Researcher: The target is PTS sugar transporter subunit IIA from Streptococcus uberis: MNLIKNIFSRNVETSKNKDFDIVSPIDGEILPLEFIHDDMFSKQLMGKTLAIKTIENKKVVVCSPVNGKLTTIFPSGHAFGITTDDGVETLVHIGINTVESEGEGFKILKKEYNRNIYIGEPIVEVNIEYLSQFYDLTIFVIVTNSNGKEINFKSPSFIKKEQSLLD

The starting nanobody, numbered sequentially along its chain, is: QVQLAESGGGLVQPGGSLRLSCSASGGIFDFFAEGWYRQAPGKQRELVASIKLLFRERTNYADSVKGRFTISRDNVEKRVYLEMNNLKPEDTAVYYCNAITDGRQYWGQGTQVTVSS

Folding the sequences together gives this model.
Amino acid sequence: MNLIKNIFSRNVETSKNKDFDIVSPIDGEILPLEFIHDDMFSKQLMGKTLAIKTIENKKVVVCSPVNGKLTTIFPSGHAFGITTDDGVETLVHIGINTVESEGEGFKILKKEYNRNIYIGEPIVEVNIEYLSQFYDLTIFVIVTNSNGKEINFKSPSFIKKEQSLLD
Amino acid sequence: QVQLAESGGGLVQPGGSLRLSCSASGGIFDFFAEGWYRQAPGKQRELVASIKLLFRERTNYADSVKGRFTISRDNVEKRVYLEMNNLKPEDTAVYYCNAITDGRQYWGQGTQVTVSS
């Protein structure tokens, strides 16, 4: 087999991610939903839901789980939504009741409506050390509109940022 | 604390029209969804119409009201409306405004709609 490697060659891929995926926005641990003490999340009332507990104790940067457009960002920074090109609507909700902080502990890094967003782009920085004094900071990835796609989330396990959340 | 208040209910003849209004007060809030439910005597509360707000507005209607009822909202006034046309006796119920925010669900106290000759 010829294994010729072109050291200076660049792939002329247009970098379009045409395959659908949802990846972890953080390093953490996927939790069973029955451990979540809030019915809106544990009963998946907004759509198919996966819960991830951060392993960080000071700060975490929450990144986009999908390629798409930033179509929802809350002024408080506790939640944001990205719509894929094929119409899947994905919400990342940071913590339980964290809208009540009124933005304390959140630093919004991307806020332009409808901008292109790629997997792994930083969206919100979270002050875990501060907010954990008041809130459960479990992060939820919620598919609020699957647009006909079947969504099967992984079972509880440790997960790394940008690792696929789908089975 | 968010409070929802309905208005616009009443007595109307079959074929008539009513417009229900729901206002929200009691804090700063961004709703994920708003809707109208109804409950007739001896029946369970059922969804009539909803607007999902979290991404783009998407309306949904119960089959029994499609083409007759229209849900809409005023984003500036924080009101949601239910226009009910061609009313039928089976539309008689207490109508409840519903809103879903960031992990919370809120209900109004209800307004009676009675469709009778």

Modeller: All structures and binding outcomes here are computer predictions, not measurements.

Researcher: Tighter or looser binding with threonine in place of the binder's Asp102 and arginine in place of Gly103?

Modeller: Looser, by prediction, with no reliable pose. Asp102, in CDR3, hydrogen-bonds to the target's His78 and His93. Losing its carboxylate could be costly, as could crowding the neighbouring position. The starting design remains the incumbent.

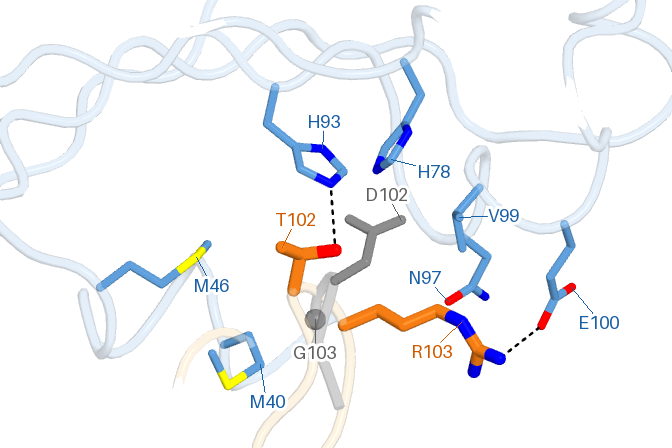
Thr102 and Arg103 near target His78, His93 and Asn97, with old side chains gray, new ones orange and target residues blue. These views use one predicted model apiece and draw its polar contacts as dashes; a bond that most other predictions lack is treated as absent in the text.

Researcher: Do serine in place of Arg56 and leucine in place of Gln105 tighten or loosen the modelled complex?

Modeller: They tighten it, and both carry forward. Arg56 in CDR2 only grazes the target's Glu89, whereas serine hydrogen-bonds to it, and the binder's Lys52 gains a salt bridge there. Leu105 rests against target Met40, which glutamine merely brushes. Either mutation could be responsible.

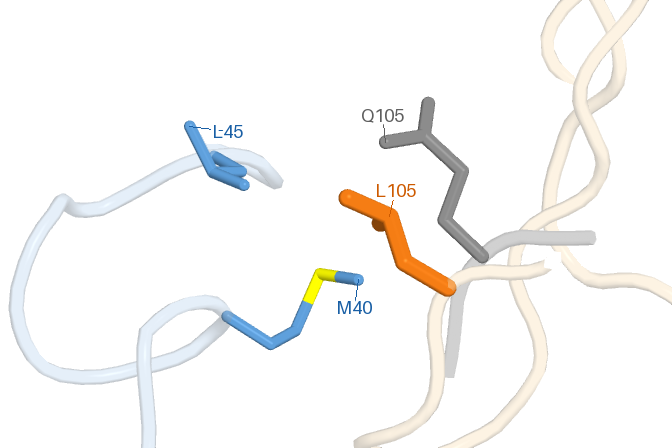
Leucine replacing Gln105, beside target Met40 and Leu45.

Researcher: Characterise the effect of tyrosine in place of Phe55 and lysine in place of Gly103.

Modeller: Very unfavourable: predicted binding suffers badly, and the mutant has no dependable pose. Phe55 in CDR2 lies against the target's Gly81, Glu89, Thr90, Leu91 and Thr144. That patch may lack room for a hydroxyl, or lysine may be too long for position 103.

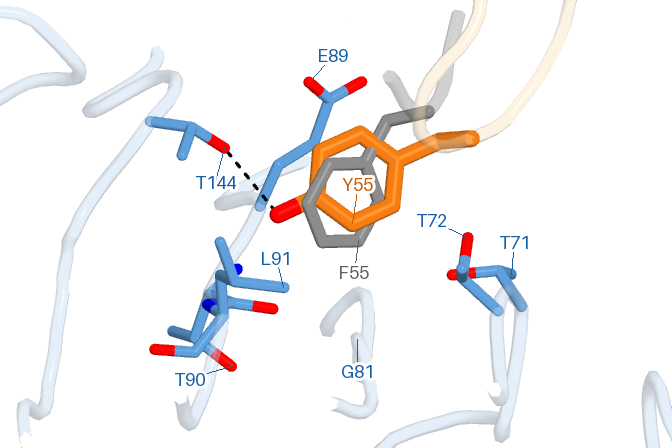
Tyrosine replacing Phe55, near target Gly81, Thr90 and Leu91.

Researcher: Do arginine in place of Leu54 and isoleucine in place of Phe55 push affinity up or down?

Modeller: Far down, the model says, leaving no trustworthy pose. Leu54 covers the target's Phe74 and Leu91, greasy partners for a charged arginine. Branched isoleucine may also fill Phe55's site poorly.

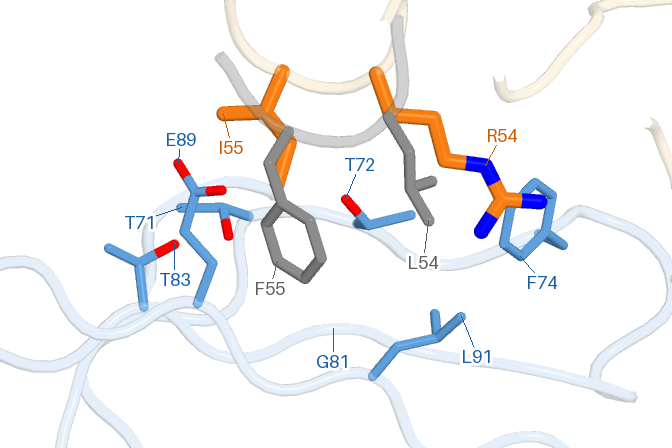
Arg54 and Ile55, overlaid on the earlier pose, near target Phe74 and Leu91.

Researcher: What affinity change is expected from serine in place of Phe29, methionine in place of Phe55 and leucine in place of Ile100?

Modeller: A large predicted increase, making this the incumbent. Met55 keeps most of phenylalanine's partners, trading target Thr144 for Ile82. Leu100 in CDR3 holds target Met40 and adds Leu45. Position 29 has no lasting contact either way. Better nonpolar fit plausibly outweighs the loss of binder Arg58's salt bridge to Glu89 and Asp102's packing against His78.

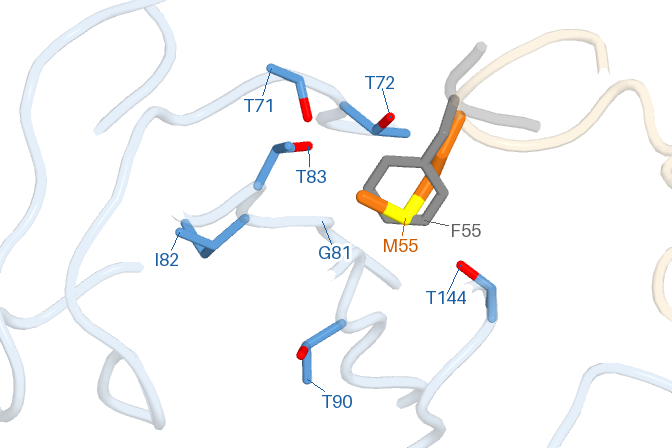
Methionine replacing Phe55, near target Gly81, Ile82 and Thr90.

Researcher: What would you expect serine in place of Lys52 and valine in place of Asp102 to do to binding?

Modeller: Probably weaken it greatly; no convincing pose emerges. Lys52 only skims target Thr144 in the incumbent, so I suspect valine, whose side chain cannot hydrogen-bond to the target's histidines.

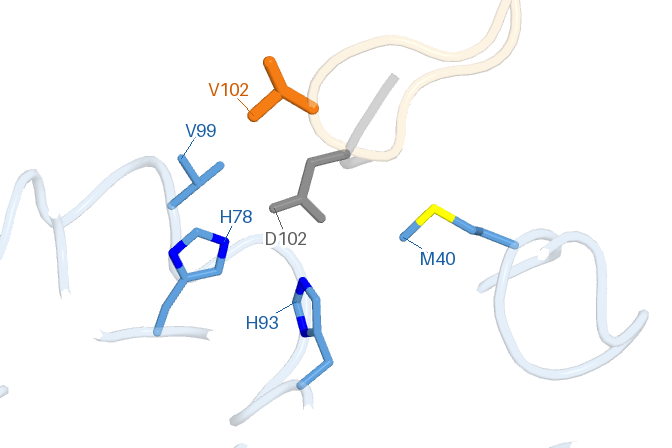
Valine replacing Asp102, overlaid on the earlier pose, near target His78 and His93.

Researcher: Tighter or looser with serine in place of Arg58 and tyrosine in place of Leu100?

Modeller: Looser, in the prediction. Arg58 hydrogen-bonds to the target's Thr144 backbone and leans on Asn145, while short serine makes no lasting contact. Tyr100 keeps target Leu45 but loses Met40. Both losses could matter.

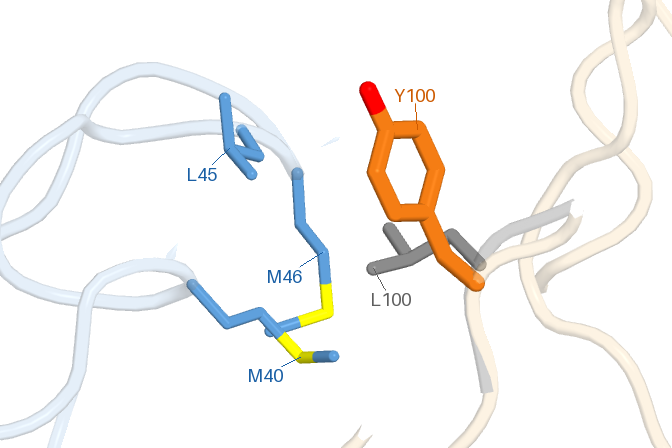
Tyrosine replacing Leu100, beside target Met40, Leu45 and Met46.

Researcher: How does the modelled complex respond to leucine in place of Phe32, tyrosine in place of Leu100 and proline in place of Gly103?

Modeller: It loosens sharply. Phe32 in CDR1 spans the target's Met40, Met46 and Phe74; leucine retains only Phe74. Tyr100 swaps Leu45 for Met46, Pro103 meets target Asn97, Val99 and Glu100, and the binder's Lys52 and Leu54 also reach Met46. These gains apparently cannot offset the lost packing, or perhaps proline strains the loop.

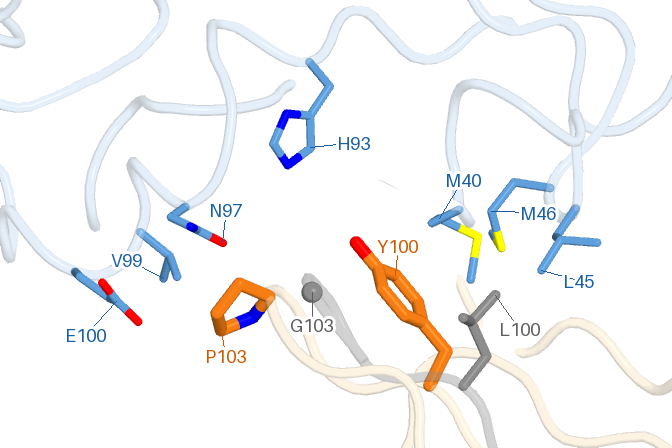
Tyr100 and Pro103 near target Met40, Met46, Asn97 and Val99.

Researcher: Characterise isoleucine in place of Phe32 with histidine in place of Met55.

Modeller: Strongly unfavourable for predicted binding, with no settled pose. Isoleucine lacks the broad ring that Phe32 lays across the target's methionines and Phe74. Polar, rigid histidine may also be a poor substitute for methionine against target Ile82 and Leu91.

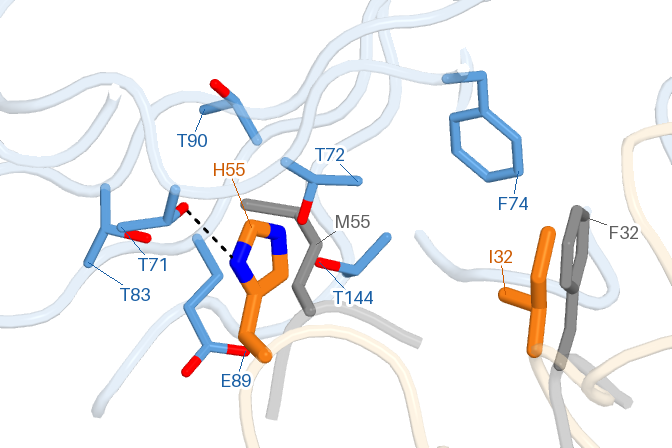
Ile32 and His55 near target Phe74, Glu89 and Thr90.

Researcher: Up or down for affinity with isoleucine in place of both Ser56 and Leu100?

Modeller: Steeply down, as computed, and the pose is uncertain. Ile56 cannot keep serine's hydrogen bond to target Glu89. Ile100 may give up target Leu45, but earlier designs dock with it, so I lean towards position 56 as the cause.

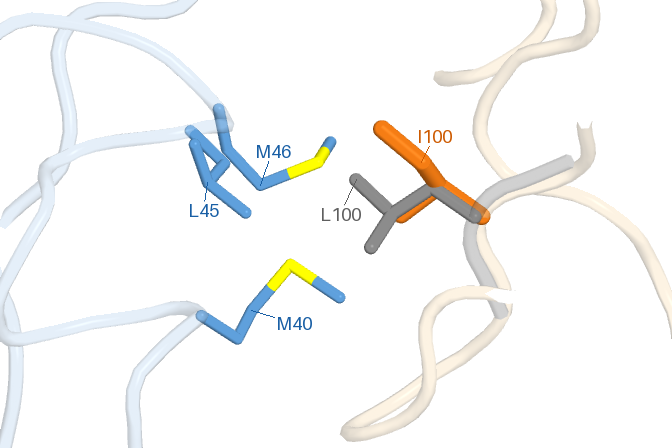
Isoleucine replacing Leu100, beside target Met40 and Leu45.

Researcher: What change is expected for the mutant with valine in place of Leu54 and arginine in place of Asp102?

Modeller: A large decrease in predicted affinity. The pose shifts, though Val54 still meets target Phe74 and Leu91. Arg102 loses the histidine hydrogen bonds and just grazes target Val99 and Glu100, making it the likelier culprit.

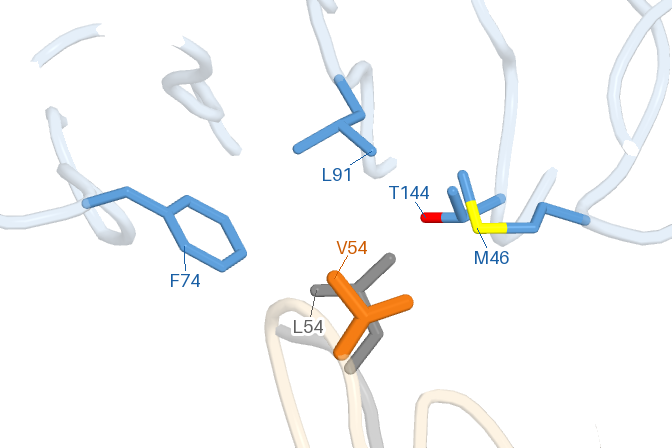
Valine replacing Leu54, beside target Phe74 and Leu91.

Researcher: What might leucine in place of Phe32 and phenylalanine in place of Leu100 do to binding strength?

Modeller: The model expects them to weaken it. Phe100 adds target Met46 to Met40 and Leu45, but Leu32 loses Met40 and hardly reaches Met46 or Phe74. A ring at 100 seemingly cannot replace the one at 32.

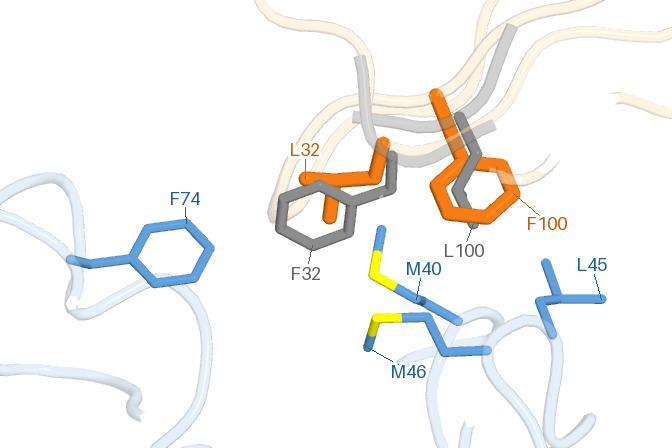
Leu32 and Phe100 near target Met40, Leu45, Met46 and Phe74.

Researcher: Tighter or looser with phenylalanine in place of Met55 and threonine in place of Asp102?

Modeller: Much looser, by prediction. Thr102 still touches target His93 and Val99, but the hydrogen bonds vanish. Phe55 regains target Thr144 while losing Ile82 and Thr90, and the binder's Leu100 slips off Leu45. This may undo the earlier packing gains as well as the polar anchor.

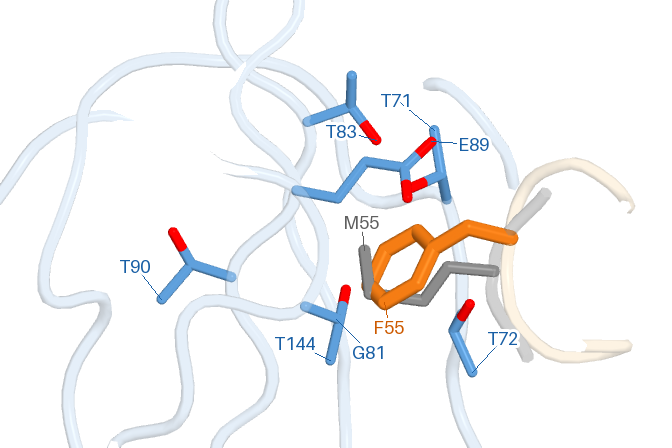
Phenylalanine replacing Met55, near target Gly81, Thr90 and Thr144.

Researcher: Does the modelled complex tighten or loosen with tryptophan in place of both Met55 and Leu100, and arginine in place of Asp102?

Modeller: It loosens greatly, with no credible pose. Bulky rings may overfill both packing sites, while arginine reverses the charge facing the target's histidines.

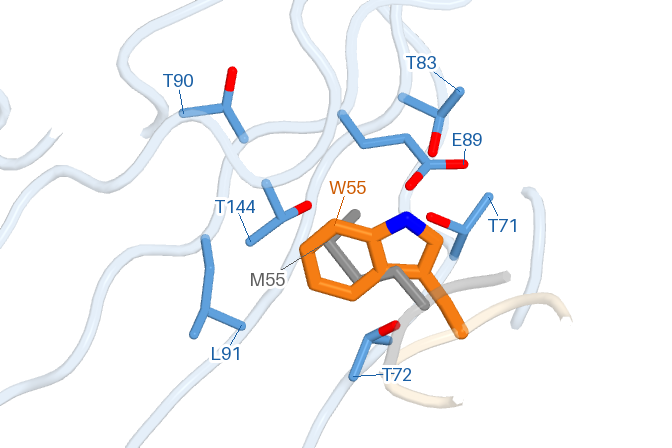
Tryptophan replacing Met55, overlaid on the earlier pose, near target Thr90 and Leu91.

Researcher: Characterise tyrosine in place of Leu54, glycine in place of Leu100 and threonine in place of Gly103.

Modeller: Highly unfavourable in the model. Gly100 abandons target Met40 and Leu45, and Tyr54 keeps Phe74 but trades Leu91 for Met46 and Thr144. The pose moves: Thr103 hydrogen-bonds to target Glu100 and binder Asp30 finds Phe74, Pro75 and Ser76, but Asp102 loses its bond to His78 and Arg58 leaves Asn145. New peripheral contacts seem a poor exchange for central ones.

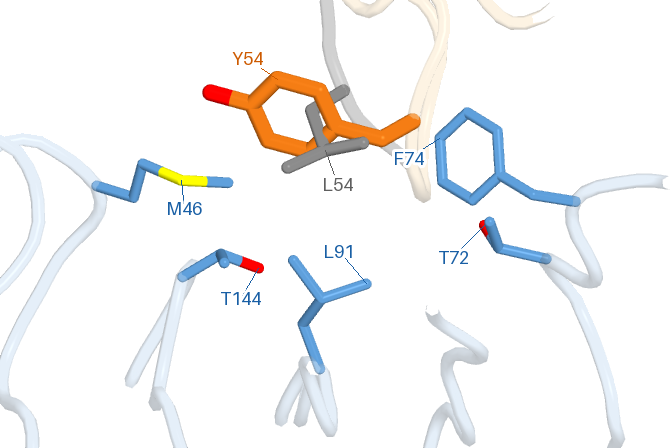
Tyrosine replacing Leu54, near target Met46, Phe74 and Thr144.

Researcher: Do serine in place of Gly103 and glutamine in place of Leu105 push affinity up or down?

Modeller: Up, as predicted, and both are kept. Like glycine, Ser103 only brushes target Met40 and Asn97. Leu105 by now just skims target Leu45, and the restored glutamine skims Leu45 and Met40. These faint contacts don't explain the gain.

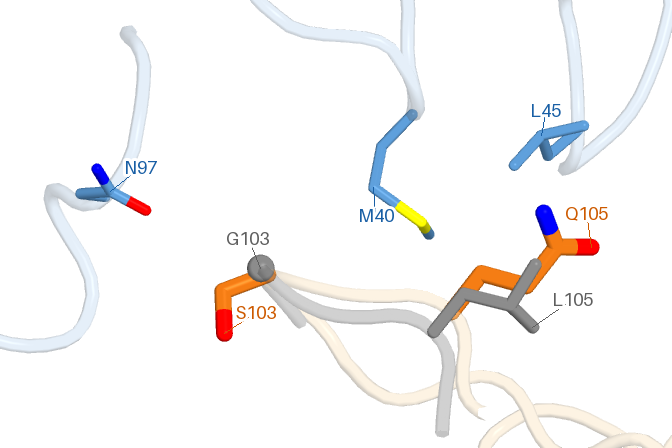
Ser103 and Gln105 near target Met40, Leu45 and Asn97.

Researcher: Which design comes out best overall?

Modeller: That last mutant, with a confidently modelled interface and far better predicted binding than the start. It carries Ser29, Met55, Ser56, Leu100 and Ser103: QVQLAESGGGLVQPGGSLRLSCSASGGISDFFAEGWYRQAPGKQRELVASIKLLMSERTNYADSVKGRFTISRDNVEKRVYLEMNNLKPEDTAVYYCNALTDSRQYWGQGTQVTVSS

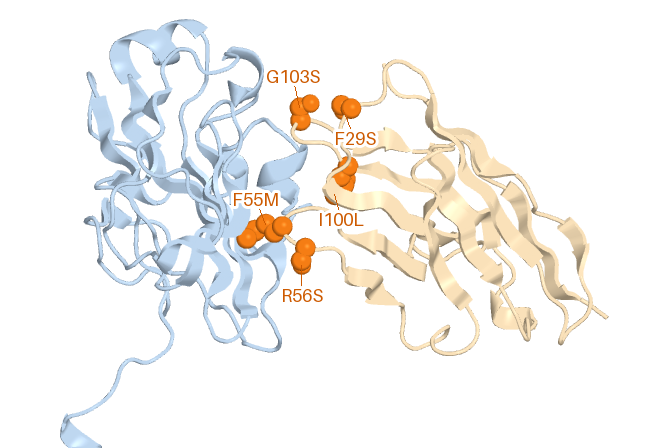
The final complex, target pale blue and binder pale orange, with side chains that differ from the start as orange spheres.

Researcher: What does this target want from a binder?

Modeller: The predictions favour well-fitted nonpolar packing with polar anchors, though no mutation appears alone, so individual preferences are inferred. For packing, they favour the binder's aromatic Phe32 on target Met46 and Phe74, Leu54 on Phe74 and Leu91, flexible Met55 against Gly81, Ile82 and the Glu89 to Leu91 stretch, and Leu100 on Met40 and Leu45.

For anchors, they favour the carboxylate of binder Asp102 at target His78 and His93, with positive Lys52 and small, polar Ser56 at Glu89. Long Arg58 reaches target Asn145. Mutants fare worse when they replace Asp102, shrink Phe32, put rings at 54, 55 or 100, or bring a long positive side chain to 103, where glycine or serine appears to fit.